Client: A phenylalanine on one strand stands out at this site on ribonuclease P protein component 2, from Candidatus Nanohaloarchaea.

The target is: MKRKIPAERKSQRYIKFKIHSNTDHSLSDIVEEFWSAVHSYMGSKDASQAEPWLIANKFSRQNQEGVIRVNRDFEDDLRTSLILIDKVQGEDAFLSTQDVSGTLRKLD

My starting nanobody, numbered sequentially along its chain, is: QVQLVESGGGLVQAGGSLRLSCAASGSTISGARVGWYRQAPGKQRELVAAILPSGKIHYADSVKGRFTLSRDNAKNTVYLQMNSLKPEDTAVYYCNVDTSGDYWGQGTQVTVSS

Folding the sequences together gives this model.
């Protein structure tokens, strides 16, 4: 947990994404590719500061959708990291952003 | 910022063809993910086709073999050639350019009559 600040809305963004692929992917398939892309684009220092996190209980295998939490100041870097993904588990795939919110409740 | 102007939509009989164009201004599209989404009444917006920064092109299964996505970087323009159109292709088609920001056109209506 980050140090306390007056409101969490200033600290975090929630990014809803959809997976586009010929194969339905599990959360674990996405986790590996997600971390690889984030570290490749941002490097370890910025990735550590961004604190990106795939929210497991918001992942839908049926809909191929999920949610990533990231610190607010790194929203653009995270979005760029996701745009650069072109494979998941060796198969052609990409992730599109469906919605972005300062709170998890306002997604959907 | 980036502004997108779509054209080429309209009414066409099943089996016909349309070519959609999306001209971008305000920034180059060469390093972005660019493509088309569509939304039919009562349905969620769905991917039609996208060109990734790597140059790979992804097509939705429902349009593979019928639609061809291309871009002309010199004209900063994206094209969607739609052949063998079906009534199920009826939707508003949106141009999308995604970089660190997400940019959308206003949409162009495509209506395919049987």
């Amino acid at each position: 947990m980050k140090r306390k600040i007056p409101a969490e809305r200033k600290s975090q963004r929630y990014i809803k994404f959809k997976i586009h692929s010929n194969t339905d992917h599990s959360l674990s398939d996405i986790v590996e590719e997600f971390w690889s892309a984030v570290h490749s684009y941002m490097g370890s220092k910025d990735a550590s500061q961004a604190e990106p996190w795939l929210i497991a209980n918001k992942f839908s295998r049926q809909n191929q959708e999920g949610v990533i939490r990231v610190n607010r100041d790194f929203e653009d870097d995270l979005r760029t990291s996701l745009i650069l993904i072109d494979k998941v588990q060796g198969e052609d795939a990409f992730l599109s952003t469906q919605d972005v919110s300062g709170t998890l409740r306002k997604l959907d | 910022q980036v502004q997108l102007v779509e054209s080429g939509g309209g009414l066409v009989q099943a089996g016909g063809s349309l070519r959609l164009s999306c001209a971008a201004s305000g920034s180059t599209i060469s390093g972005a993910r660019v493509g088309w989404y569509r939304q039919a009444p009562g349905k969620q917006r769905e991917l039609v086709a996208a060109i990734l920064p790597s140059g790979k092109i992804h097509y939705a299964d429902s349009v593979k073999g019928r639609f061809t996505l291309s871009r002309d970087n010199a004209k900063n323009t994206v094209y969607l050639q739609m052949n063998s159109l079906k009534p199920e292709d009826t939707a508003v088609y949106y141009c999308n350019v995604d970089t660190s920001g997400d940019y959308w056109g206003q949409g162009t209506q495509v209506t395919v009559s049987s």

Consultant: That is the target's Phe94, surrounded by binder Arg33, Leu47, Ala50, Leu52 and His58. Every structure and outcome here is computed, not measured.

Client: Is the effect of binder substitutions Arg33 to Lys and Asp98 to Ser positive, negative or null?

Consultant: Negative, by prediction. Arg33 in CDR1 lies against target Ile83 and Phe94 and hydrogen-bonds to the Leu95 backbone, while Asp98 in CDR3 pairs with target Arg79. Lysine is shorter and serine uncharged, so either could matter, but the candidate has no reliable pose.

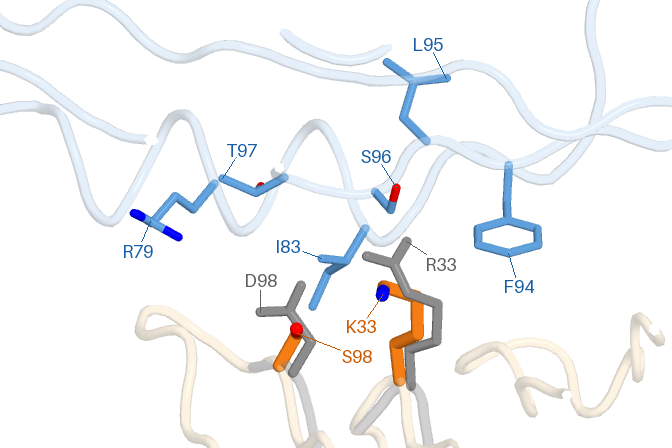
Arg33 to Lys and Asp98 to Ser, old side chains gray and new orange, near target Arg79, Phe94 and Leu95 in blue. These views use one predicted model apiece and draw its polar contacts as dashes; a bond that most other predictions lack is treated as absent in the text.

Client: Rate Ser54 to Leu with Thr99 to Ser.

Consultant: Harmful, the prediction says. Leucine cannot make Ser54's hydrogen bond to target Asp86, and Thr99 only grazes target Thr80 and Ile83. That suggests the lost bond matters, though the new placement is uncertain.

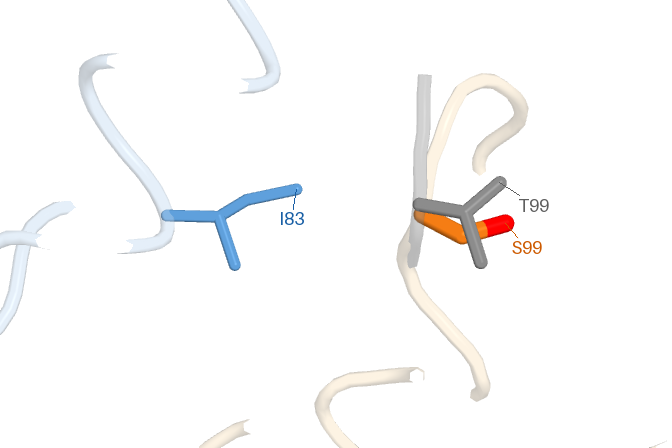
Thr99 to Ser beside target Ile83.

Client: How does binding shift, if at all, with Arg33 to Asn and Pro53 to Arg?

Consultant: Predicted binding shifts far downward. Pro53 in CDR2 rests on target Ile83 and Leu84, an oily patch unlikely to suit a charge, and asparagine may fall short of Arg33's partners. No dependable pose tests either idea.

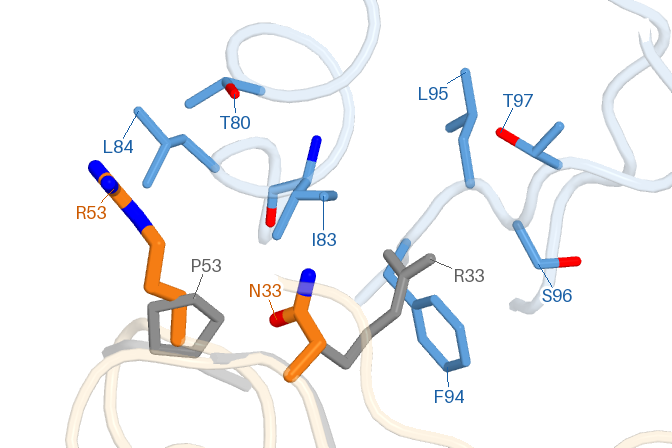
Arg33 to Asn and Pro53 to Arg, overlaid on the earlier pose, near target Ile83, Leu84 and Phe94.

Client: Would Pro53 to Arg with Ser100 to Arg compromise the hold?

Consultant: Yes, severely, as modelled. Arginine again replaces the nonpolar proline, and another replaces a small residue against target Asp76. Crowding is plausible, but the geometry is unresolved.

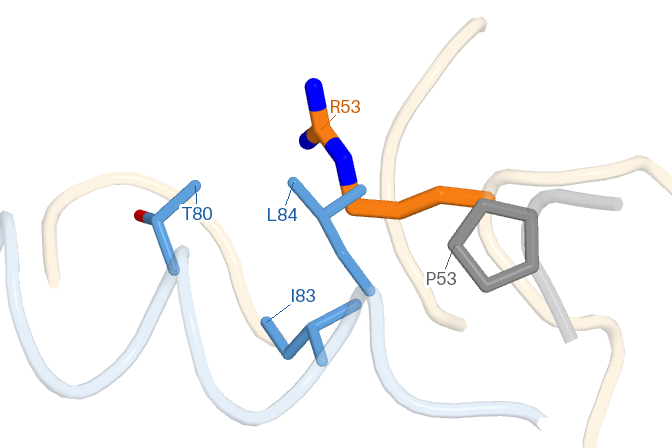
Pro53 to Arg near target Thr80, Ile83 and Leu84.

Client: What is the effect of Ala50 to Trp, Thr99 to Gln and Ser100 to Trp?

Consultant: Strongly negative in the prediction, with no trustworthy pose. Ala50 already touches target Phe94, and Ser100 target Asp76, so the tryptophans may lack room.

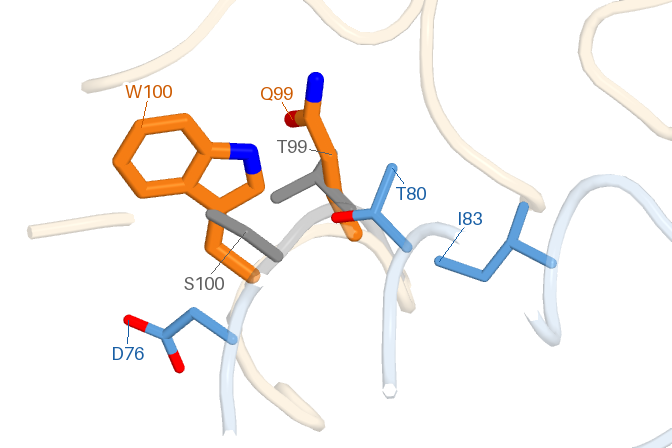
Ser100 to Trp and Thr99 to Gln near target Asp76, Thr80 and Ile83.

Client: Rate Pro53 to Val with Thr99 to Ser.

Consultant: Neutral, as computed. Valine keeps target Leu84 but loses Ile83, Ser99 stays peripheral, and Ser100 leaves target Asp76. A compact nonpolar replacement seems tolerable. The starting design remains the reference.

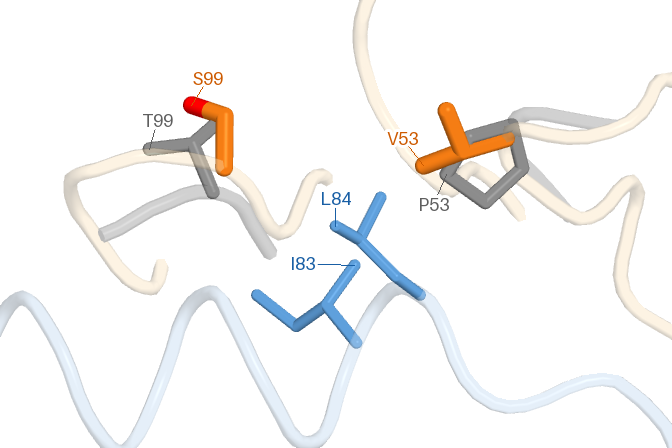
Pro53 to Val and Thr99 to Ser near target Ile83 and Leu84.

Client: Does binding shift with Gly101 to Arg?

Consultant: Predicted binding shifts upward, making this the reference. Glycine only brushes target Arg79, whereas arginine forms a salt bridge with Asp76 on the target's helix, the likely source of the gain. Binder Lys56 also engages target Asp86 and Asp92 more fully, although Asp98 loses its bridge to target Arg79.

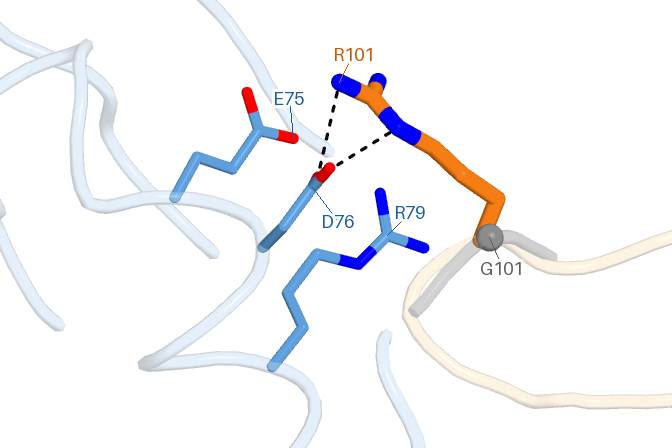
Gly101 to Arg near target Glu75, Asp76 and Arg79.

Client: Would Ser100 to Ala compromise the hold?

Consultant: Unlikely; the modelled hold stays about the same. Alanine still touches target Asp76, so the hydroxyl seems dispensable. Despite a new backbone hydrogen bond to target Arg79, the reference stands.

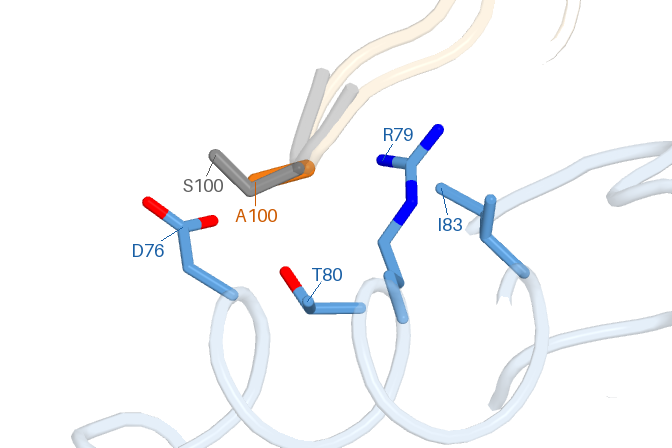
Ser100 to Ala near target Asp76 and Arg79.

Client: Are Pro53 to Leu, Ser54 to Gly and Arg101 to Thr together positive, negative or null?

Consultant: Very negative, by prediction. The candidate cannot be placed reliably, but it removes the side chains bonding to target Asp86 and Asp76 and enlarges position 53. Any of these could contribute.

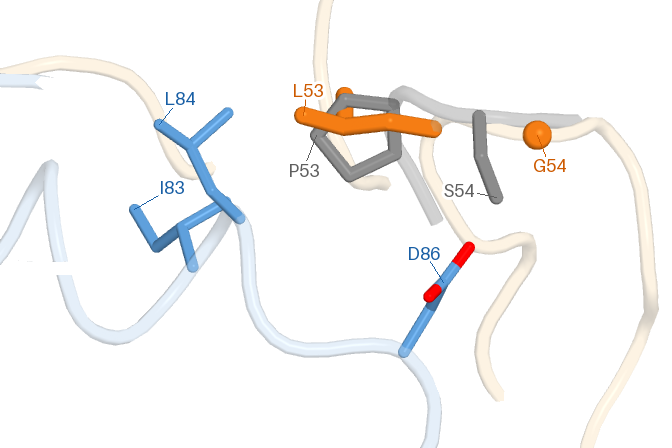
Pro53 to Leu and Ser54 to Gly near target Ile83, Leu84 and Asp86.

Client: Rate Arg33 to Trp, Ser54 to Thr and Arg101 to Tyr.

Consultant: Very harmful, as computed, and the pose is uncertain. Aromatic rings replace the arginines that bond to the target's Leu95 backbone and Asp76, probably sacrificing both links. Threonine keeps a hydroxyl but adds bulk by target Asp86.

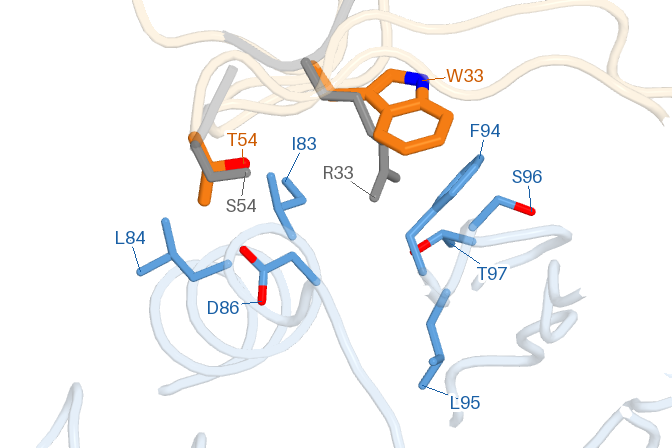
Arg33 to Trp and Ser54 to Thr, overlaid on the earlier pose, near target Asp86, Phe94 and Leu95.

Client: How does binding shift with Lys56 to Pro, Thr99 to Phe and Asp102 to Gln?

Consultant: Sharply downward in the prediction. Lys56 bridges target Asp86 and Asp92, while proline makes no lasting contact, and Gln102 gives up the salt bridge to target Arg79. Phe99 gains contact with target Thr80 and Asp98 regains its bridge, apparently too little compensation.

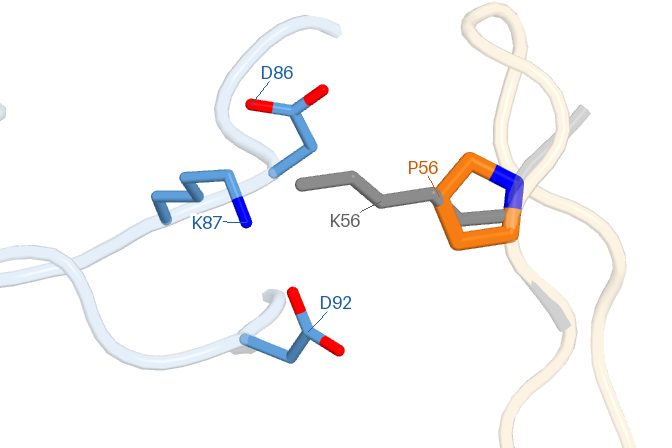
Lys56 to Pro near target Asp86, Lys87 and Asp92.

Client: Would Ser100 to Phe compromise the hold?

Consultant: Yes, it is expected to weaken. Like alanine, phenylalanine touches target Asp76 and adds a backbone bond to target Arg79, so the contacts don't explain the drop. A large oily ring may suit this polar spot poorly.

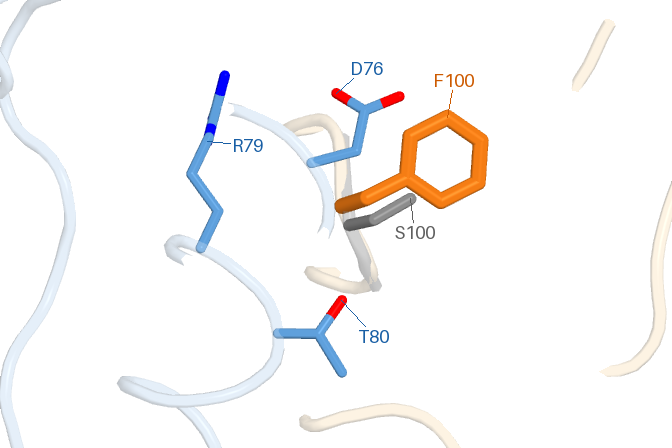
Ser100 to Phe near target Asp76, Arg79 and Thr80.

Client: What is the effect of His58 to Phe with Ser100 to Ala?

Consultant: Roughly null, as modelled, so the reference stays. Position 58 extends its contact from target Phe94 to Asp92 and Ala93, perhaps offset by binder Lys64 losing its hydrogen bond to target Asn22. Ala100 still meets target Asp76.

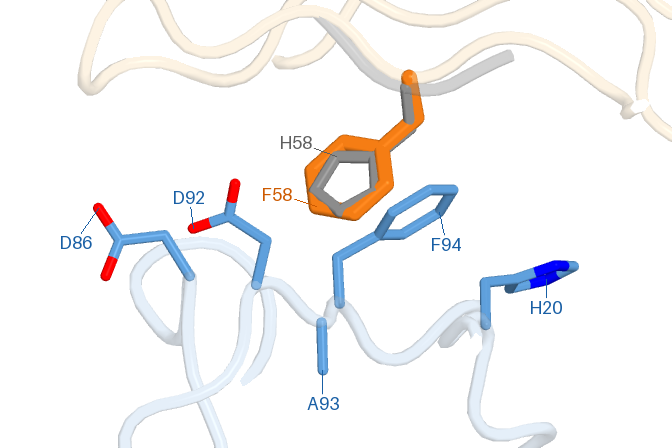
His58 to Phe near target Asp92, Ala93 and Phe94.

Client: Rate His58 to Met, Thr99 to Ser and Ser100 to Ala.

Consultant: Beneficial, by prediction, and all three join the reference. Met58 covers the same residues as Phe58, with the same Lys64 bond lost. Ser99 stays marginal, and Ala100's backbone bonds to target Arg79. Flexible methionine may fit better than a ring, but no candidate isolates it.

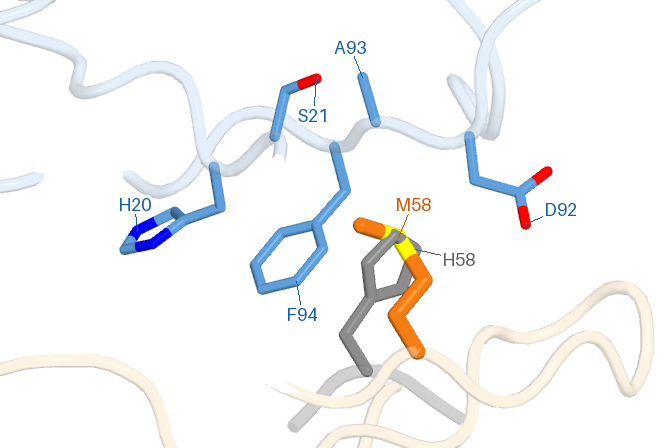
His58 to Met near target Asp92, Ala93 and Phe94.

Client: Does binding shift with Asp98 to Leu and Ala100 to Gln?

Consultant: Computed binding falls steeply, without a dependable pose. Asp98 lies against target Ile83 and Ala100 against target Asp76. Losing the acid at 98 or enlarging 100 could be responsible.

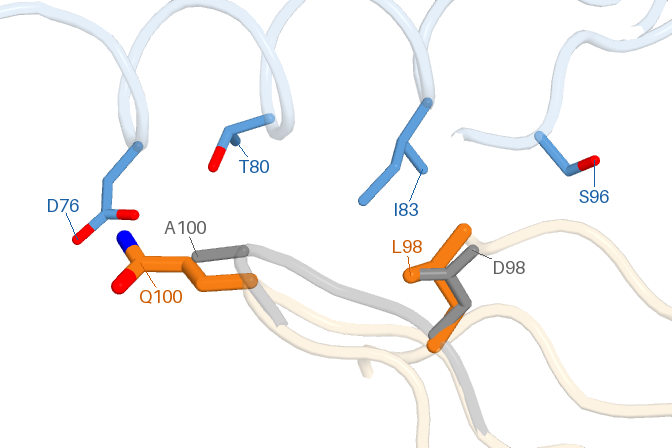
Ala100 to Gln and Asp98 to Leu near target Asp76 and Ile83.

Client: Would Asp98 to Glu with Asp102 to Thr compromise the hold?

Consultant: Unlikely; the predicted hold tightens, and this becomes the reference. Glu98 keeps target Ile83 and, presumably through its extra length, hydrogen-bonds to target Thr97's backbone and side chain. Thr102 trades the salt bridge with target Arg79 for a hydrogen bond. Their contributions can't be separated.

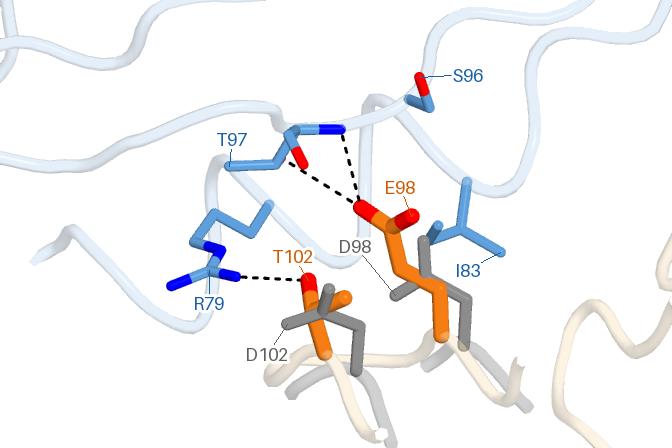
Asp98 to Glu and Asp102 to Thr near target Arg79, Ile83 and Thr97.

Client: Is Arg33 to Ile with Ser99 to Gly positive, negative or null?

Consultant: About null, as computed, so neither is kept. Isoleucine loses the bond to target Leu95 but retains Ile83 and Phe94, suggesting that packing matters more here. Gly99 remains peripheral. Binder Pro53 and Glu98 lose target Ile83, while Glu98 settles against target Thr97.

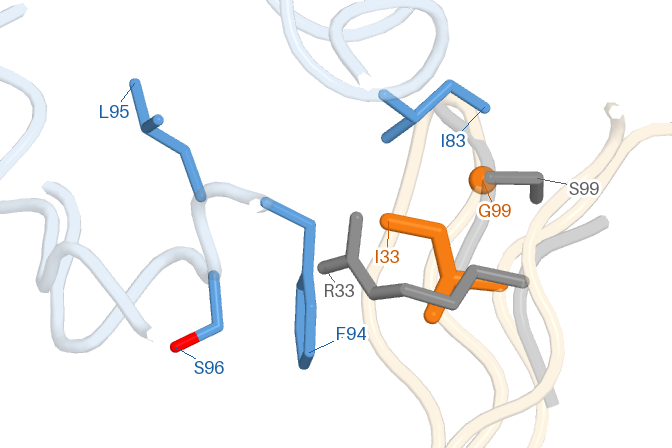
Arg33 to Ile and Ser99 to Gly near target Ile83, Phe94 and Leu95.

Client: Which design is best overall?

Consultant: The one carrying His58 to Met, Asp98 to Glu, Thr99 to Ser, Ser100 to Ala, Gly101 to Arg and Asp102 to Thr. It is predicted to bind far better than the start, with a confidently modelled interface.

Its sequence is: QVQLVESGGGLVQAGGSLRLSCAASGSTISGARVGWYRQAPGKQRELVAAILPSGKIMYADSVKGRFTLSRDNAKNTVYLQMNSLKPEDTAVYYCNVESARTYWGQGTQVTVSS

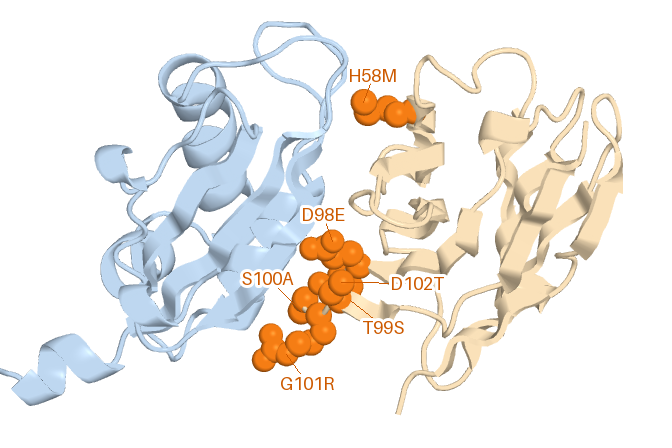
The final complex, target pale blue and binder pale orange, with side chains that differ from the start as orange spheres.

Client: What does this target want from a binder?

Consultant: The predictions favor nonpolar cover for target Phe94 from binder Leu47, Ala50, Leu52 and Met58, with arginine or isoleucine at 33, and compact proline or valine at 53 against target Leu84. Around that core they favor polar partners: Ser54 for target Asp86, Lys56 for target Asp86 and Asp92, Arg101 for target Glu75 and Asp76, Glu98 for target Thr97, and Thr102 for target Arg79.

They disfavor bulk at binder position 100. Judging only from combined substitutions, they also argue against large side chains at 50 and 53, and against removing the groups that meet the target's acidic residues.